Target, a putative bacterial Se/S carrier protein-like domain-containing protein: MTGKPDYLIALFNSVSHVIRAERILNGQGIPHKIVPVPKHISSDCGVCIRFLPEYRDQIIQKLEGKTEIIEIREL

Starting nanobody (VHH): QVQLVESGGGLVQAGGSLRLSCAASGILLSDLPTAWYRQDPGKQRALVARIGVLGRTTYDDSVKGRFTISRDNAKNTVHLQMNSLKPEDTAVYYCNAARLFEKIDYWGQGTQVTVSS

Folding the sequences together gives this model.
Amino acid sequence: MTGKPDYLIALFNSVSHVIRAERILNGQGIPHKIVPVPKHISSDCGVCIRFLPEYRDQIIQKLEGKTEIIEIREL
Amino acid sequence: QVQLVESGGGLVQAGGSLRLSCAASGILLSDLPTAWYRQDPGKQRALVARIGVLGRTTYDDSVKGRFTISRDNAKNTVHLQMNSLKPEDTAVYYCNAARLFEKIDYWGQGTQVTVSS
Repeated sequence: MTGKPDYLIALFNSVSHVIRAERILNGQGIPHKIVPVPKHISSDCGVCIRFLPEYRDQIIQKLEGKTEIIEIREL
Repeated sequence: QVQLVESGGGLVQAGGSLRLSCAASGILLSDLPTAWYRQDPGKQRALVARIGVLGRTTYDDSVKGRFTISRDNAKNTVHLQMNSLKPEDTAVYYCNAARLFEKIDYWGQGTQVTVSS
């Protein structure tokens, strides 16, 4: 589907970091989804958080000091 | 193509201050870990300071309390404020950004810092 906004993903060190982040984002009403890490980044099973770019700054602000994002990528 | 360009190095007397800047293009420094390293003549590069995506900082013990790493997301720059400089701080300082999952490092060309006694 062409012309739709691309997503971003936040990559974490562990599933426990993903779960912690997901709980915080749910509590703030910030739209997101847990999805598998793309294979070109990692061949192992893992999950990351997918979100629309417009929520990037809110996500960073709400997670600061509470968990750690390793990297943000375009999906 | 990713490019990192350091500036702000120079000659300063012991006890003085310098502020290093690293400007990035082709990559958003807010999206990945960024760091300053330094290299003494004849030695390997050593981590000085690192800042993560969510702003968590870490420092080498020899610079804690004297150096501060910061990031300006609007300008896509990372900075190293160096206070209370010592002759031991003399080195080439390098800006680094890392894609940890692919094990790719981006480096600047370095900026010389010389601290005279």

The starting design meets the target at strand residues L11 and I70 to R73, helix residues R56, I60 and L63, and loop residues I41, E64 and T67 to I69. The site mixes aliphatic side chains with charges of both signs, and all three CDRs contribute contacts. Residues are numbered sequentially along each chain, not by an antibody scheme. All structures and binding effects here are computed, and none is an experimental finding. Each design is compared with the template, the best design up to that point, which is initially the starting nanobody.

The first design carries V53→H in CDR2, where the valine rests against target I69 and I72. Per the model, binding drops sharply relative to the template. No reliable bound arrangement emerges, so the histidine's contacts are unknown. A larger, polar ring may fit poorly against two isoleucines.

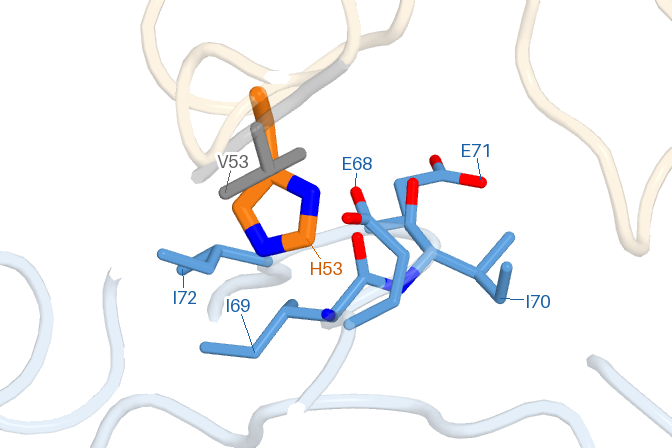
V53→H, overlaid on the template's pose near target I69 and I72, with the old side chain in gray, the new one in orange and target residues in blue. Throughout, dashed lines are the polar contacts of just the one model drawn; a bond that most other predictions lack is treated as absent in the text.

L32→Q replaces a CDR1 leucine that lies against target E71. In simulations of the complex, this variant is predicted to bind far less favorably than the template. The glutamine still touches E71, but CDR3 contacts change: binder L100 leaves target I70, and the backbones of L100 and F101 form hydrogen bonds to E71. The leucine may help position CDR3, a role that a polar amide would fill less well.

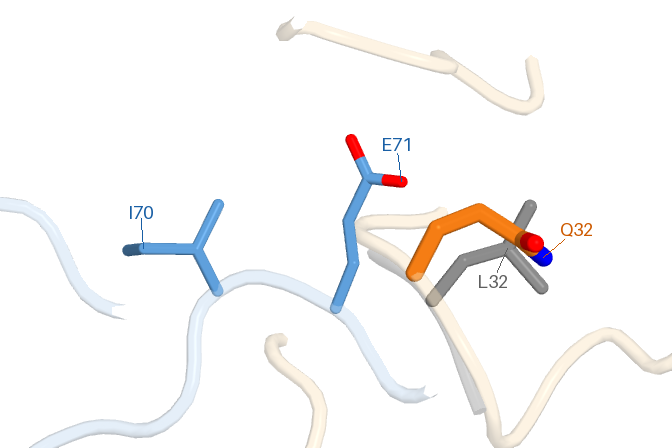
L32→Q with target I70 and E71.

In CDR3, L100→E puts an acid in place of a leucine that contacts target I70. Versus the template, the variant is expected to be about as good a binder, and the substitution is not kept. The glutamate also lies against I70. Its methylene groups may supply enough nonpolar surface for this contact.

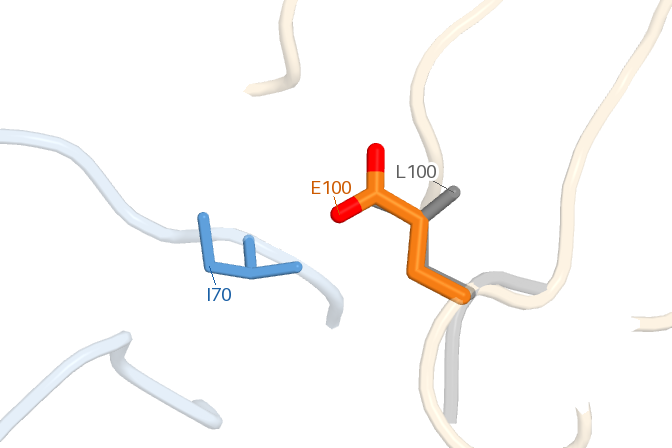
L100→E with target I70.

L54→E alters the CDR2 leucine that nestles among target I60, L63, E64, T67, E68 and I69. Modelled binding falls steeply, and the complex cannot be placed with confidence. A carboxylate here would probably be partly buried among aliphatic groups and close to target E64 and E68, both unfavorable for a negative charge.

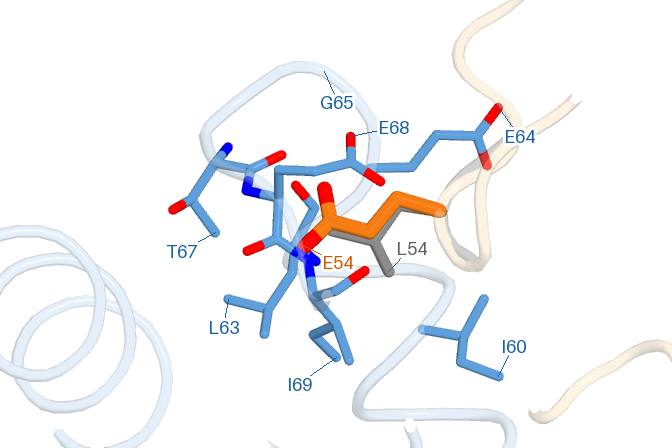
L54→E, overlaid on the template's pose among target I60, L63, E64, T67, E68 and I69.

L54→S places a small polar residue in the same pocket between target I60 and I69. In simulations, the variant is predicted to bind about as favorably as the template, which is retained. The serine only grazes I60 and E64, while binder V53 gains contact with target I60 and binder F101 with target S43. These additions may offset the lost packing, and the result suggests that the pocket need not be filled.

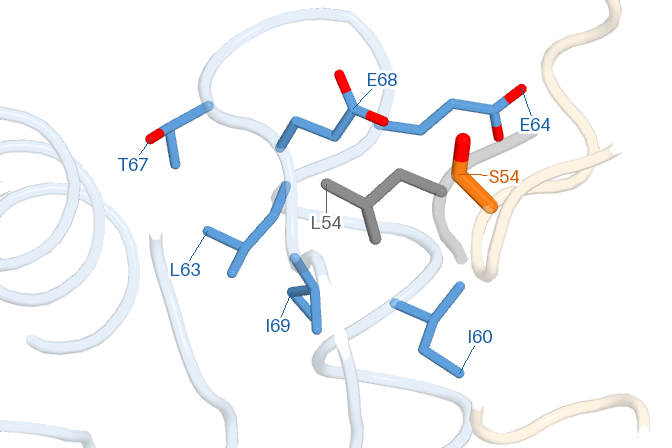
L54→S with target I60, L63, E64, T67, E68 and I69.

S30→E changes a CDR1 serine that hydrogen-bonds to target R56. The variant is predicted to bind about as well as the template and is not carried forward. The glutamate forms a salt bridge with that arginine, and binder E102 gains contact with target I41. The cost of desolvating the charges may cancel any advantage of the ion pair over the hydrogen bond.

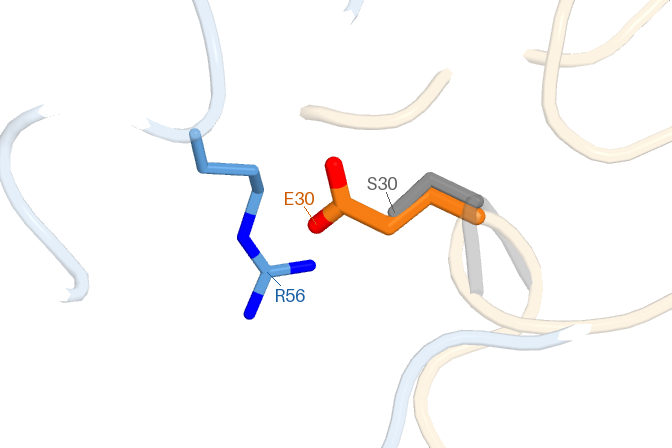
S30→E with target R56.

F101→Y adds a hydroxyl to the CDR3 ring that sits against target L11, I41 and I70. Per the model, binding moves downward. The tyrosine keeps those contacts, reaches target S42 and hydrogen-bonds to the backbone of target F12. The added contacts do not account for the decline, although bringing a hydroxyl into a largely nonpolar patch may cost more than the bond returns.

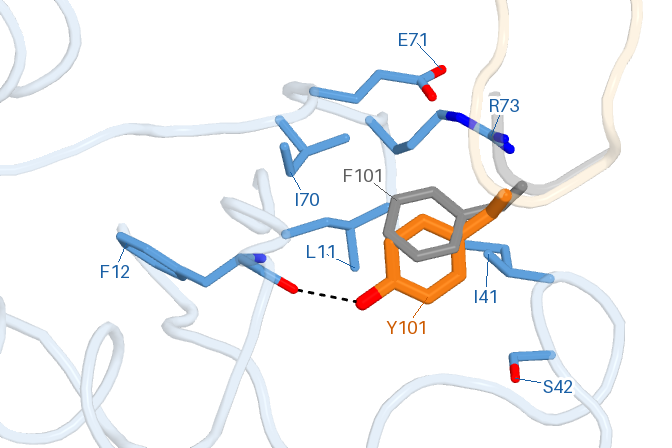
F101→Y with target L11, F12, I41, S42 and I70.

R56→K concerns the binder's own R56, in CDR2, which makes only marginal contact with target E68. The variant's computed binding is about as favorable as the template's, so the arginine stays. The lysine lies against E68 and forms a salt bridge with it. As at position 30, a new ion pair brings no evident gain, perhaps because water competes for both partners.

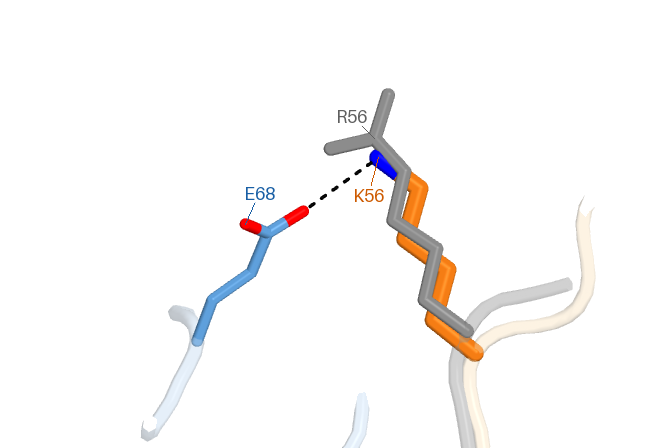
Binder R56→K with target E68.

D31→Y replaces a CDR1 aspartate that forms a salt bridge with target R56, touches target I72 and shares a backbone-to-backbone hydrogen bond with it. Versus the template, the variant is expected to be the stronger binder, and it becomes the new template. The tyrosine preserves both interactions with I72, and it hydrogen-bonds to target R56 while also lying against it. The likely advantage is that a broad ring buries surface against the arginine while retaining a polar link.

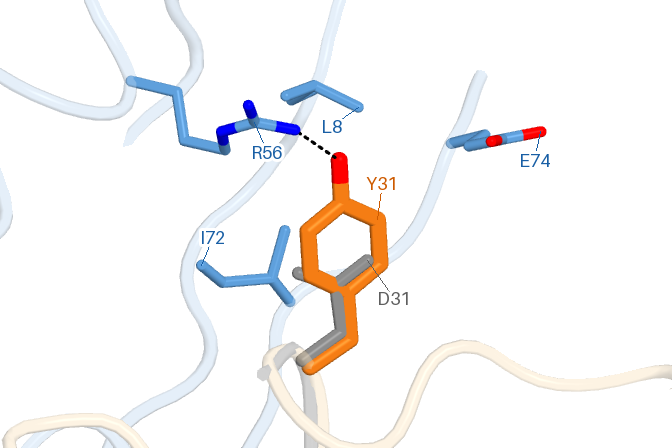
D31→Y with target L8, R56, I72 and E74.

Y31→K exchanges that tyrosine, with its contacts to target R56 and I72, for a basic residue. Modelled binding declines sharply, and Y31 is retained. The lysine keeps both interactions with I72 and forms a salt bridge with target E74, but no longer engages target R56. Aspartate and tyrosine both interact with this arginine, whereas lysine would tend to be repelled, so R56 appears to be the more valuable partner.

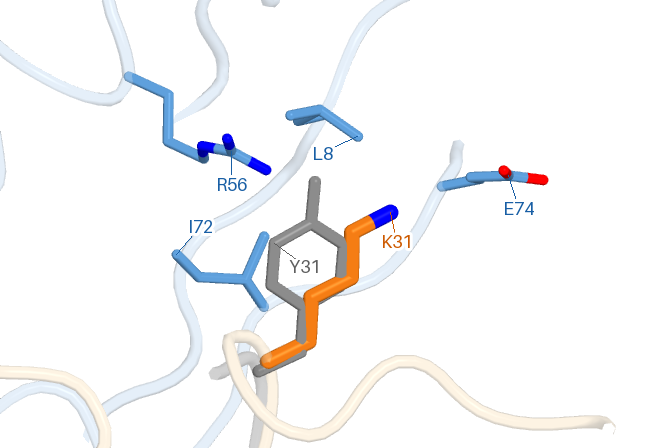
Y31→K with target L8, R56, I72 and E74.

G52→D adds an acidic side chain to a CDR2 position that only brushes target E68. In simulations, the variant is predicted to bind less favorably than the template. The aspartate lies close to E68, and repulsion between the two carboxylates is the likely cause.

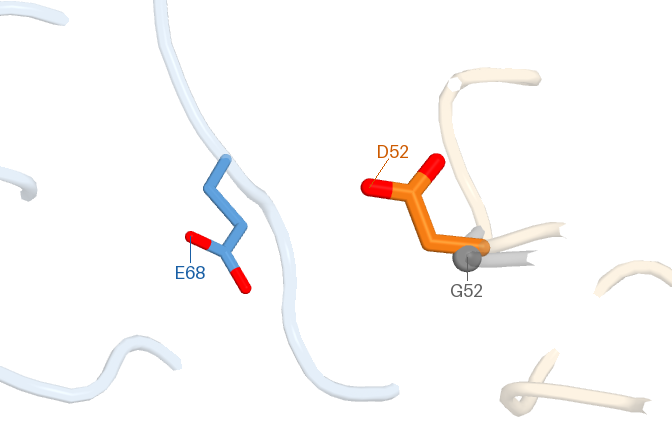
G52→D with target E68.

R99→Y removes a CDR3 arginine that forms a salt bridge with target E71 and sits near the like charge of target R73. The variant is predicted to be the weaker binder. The tyrosine rests against R73, and the salt bridge is gone. Binder L32 also loses contact with E71, which now meets binder F101 and the backbone of L100. Pairing with E71 seems to be worth more than relief from the nearby positive charge.

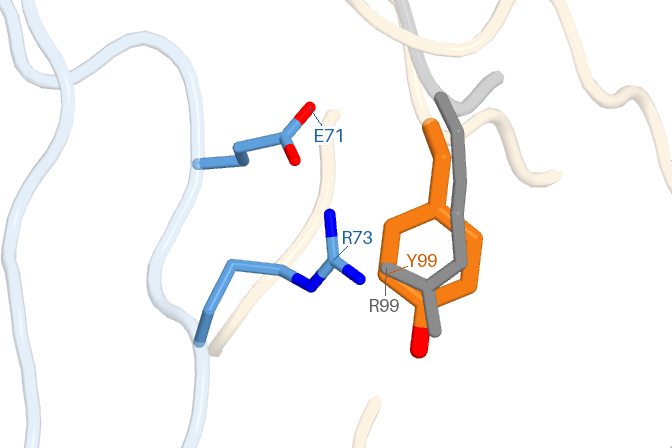
R99→Y with target E71 and R73.

L54→F puts an aromatic ring in place of the leucine held by target I60, L63, E64, T67, E68 and I69. Per the model, binding moves downward. The phenylalanine keeps these partners except T67, and binder E102 gains contact with target I41. Since serine is tolerated here, the loss of one neighbor is an unlikely explanation, and the rigid ring may instead be too bulky for the pocket.

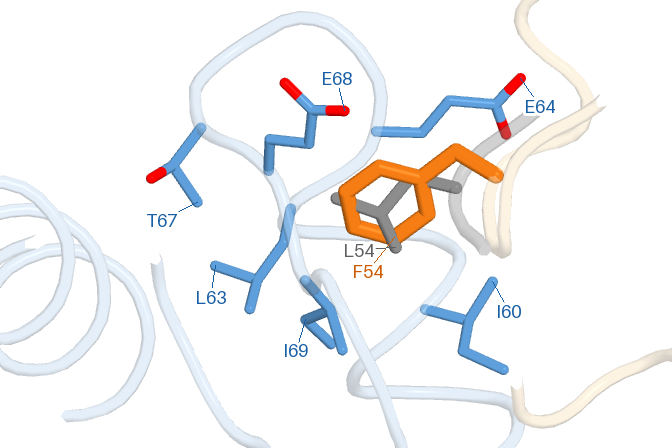
L54→F with target I60, L63, E64, T67, E68 and I69.

G52→L introduces an aliphatic side chain at the glycine that skims target E68. In simulations, the variant is predicted to bind more favorably than the template and replaces it, so L52 is carried forward with Y31. The leucine likewise makes only faint contact with E68, and its contacts do not explain the gain. It may steady CDR2 without the charge repulsion that aspartate brings.

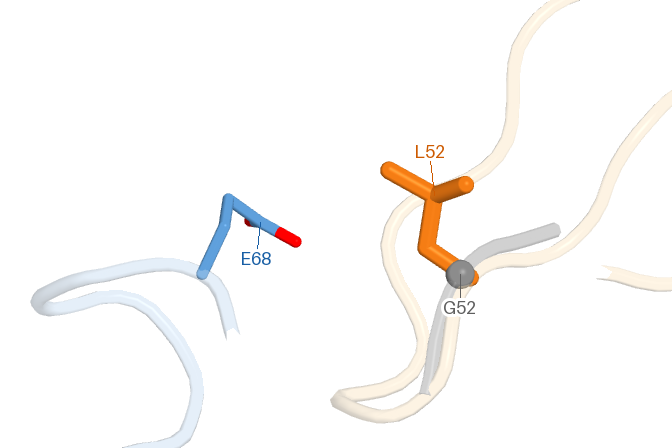
G52→L with target E68.

R99→G removes the side chain that pairs with target E71 next to target R73. Versus the template, the variant is expected to be a much weaker binder, and the model finds no dependable placement for it. Like tyrosine, glycine cannot form the salt bridge. It also offers no side-chain packing and may loosen CDR3, which could explain the larger loss.

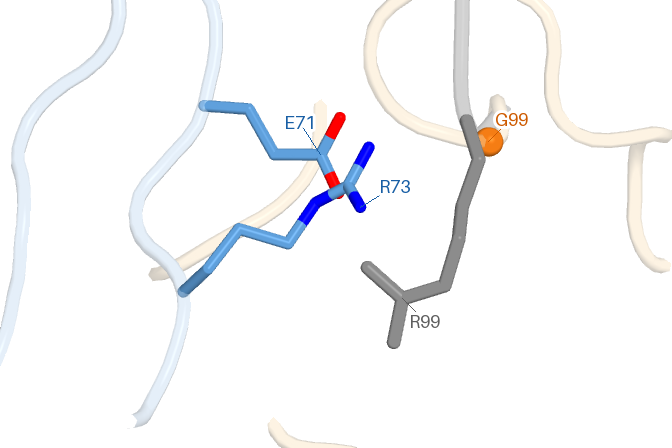
R99→G, overlaid on the template's pose near target E71 and R73.

L54→K brings a positive charge to the leucine's place among target I60, L63, E64, T67, E68 and I69. Modelled binding falls steeply. The lysine makes only glancing contact with I60, E64 and E68 and forms no salt bridge. Binder V53 loses target I69, and binder R56 loses the packing and salt bridge it has with E68 in this template, while CDR3 gains contacts with target E71 and R73. Taken with the glutamate result, this suggests that the pocket rejects charge of either sign despite its acidic neighbors.

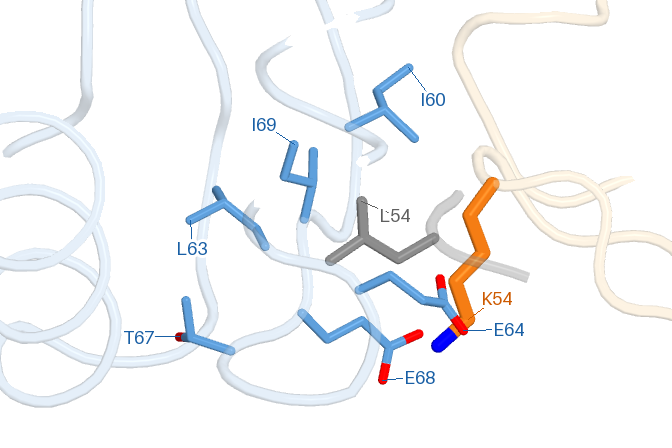
L54→K with target I60, L63, E64, T67, E68 and I69.

The best design overall combines D31→Y and G52→L. It is predicted to bind far more favorably than the starting nanobody, and its interface is modelled with confidence.

Final design: QVQLVESGGGLVQAGGSLRLSCAASGILLSYLPTAWYRQDPGKQRALVARILVLGRTTYDDSVKGRFTISRDNAKNTVHLQMNSLKPEDTAVYYCNAARLFEKIDYWGQGTQVTVSS

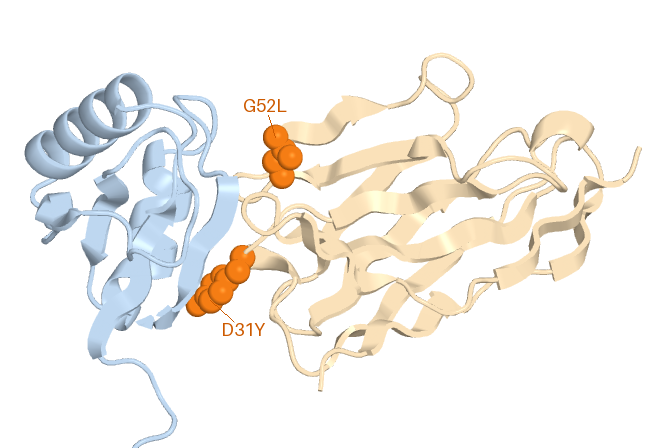
The final complex, with the target in pale blue, the binder in pale orange and the side chains at the D31→Y and G52→L substitutions as orange spheres.

The predictions favor a binder that covers the target's aliphatic surface with closely fitting nonpolar groups and engages particular charged residues beside it. In CDR1, they favor tyrosine at position 31, against target R56 and backbone-bonded to I72, and leucine at 32 against E71. In CDR2, leucine is preferred at 52, valine at 53 against target I69 and I72, and an uncharged residue of modest size, leucine or serine, at 54. In CDR3, the preferences are arginine at 99 to pair with target E71 and phenylalanine at 101 against L11, I41 and I70.

Binder positions 30, 56 and 100 tolerate the replacements tried, and a new salt bridge does not by itself improve predicted binding. The predictions argue against lysine at 31, glutamine at 32, an acid at 52, histidine at 53, charge or aromatic bulk at 54, loss of the arginine at 99, and a hydroxyl on the ring at 101.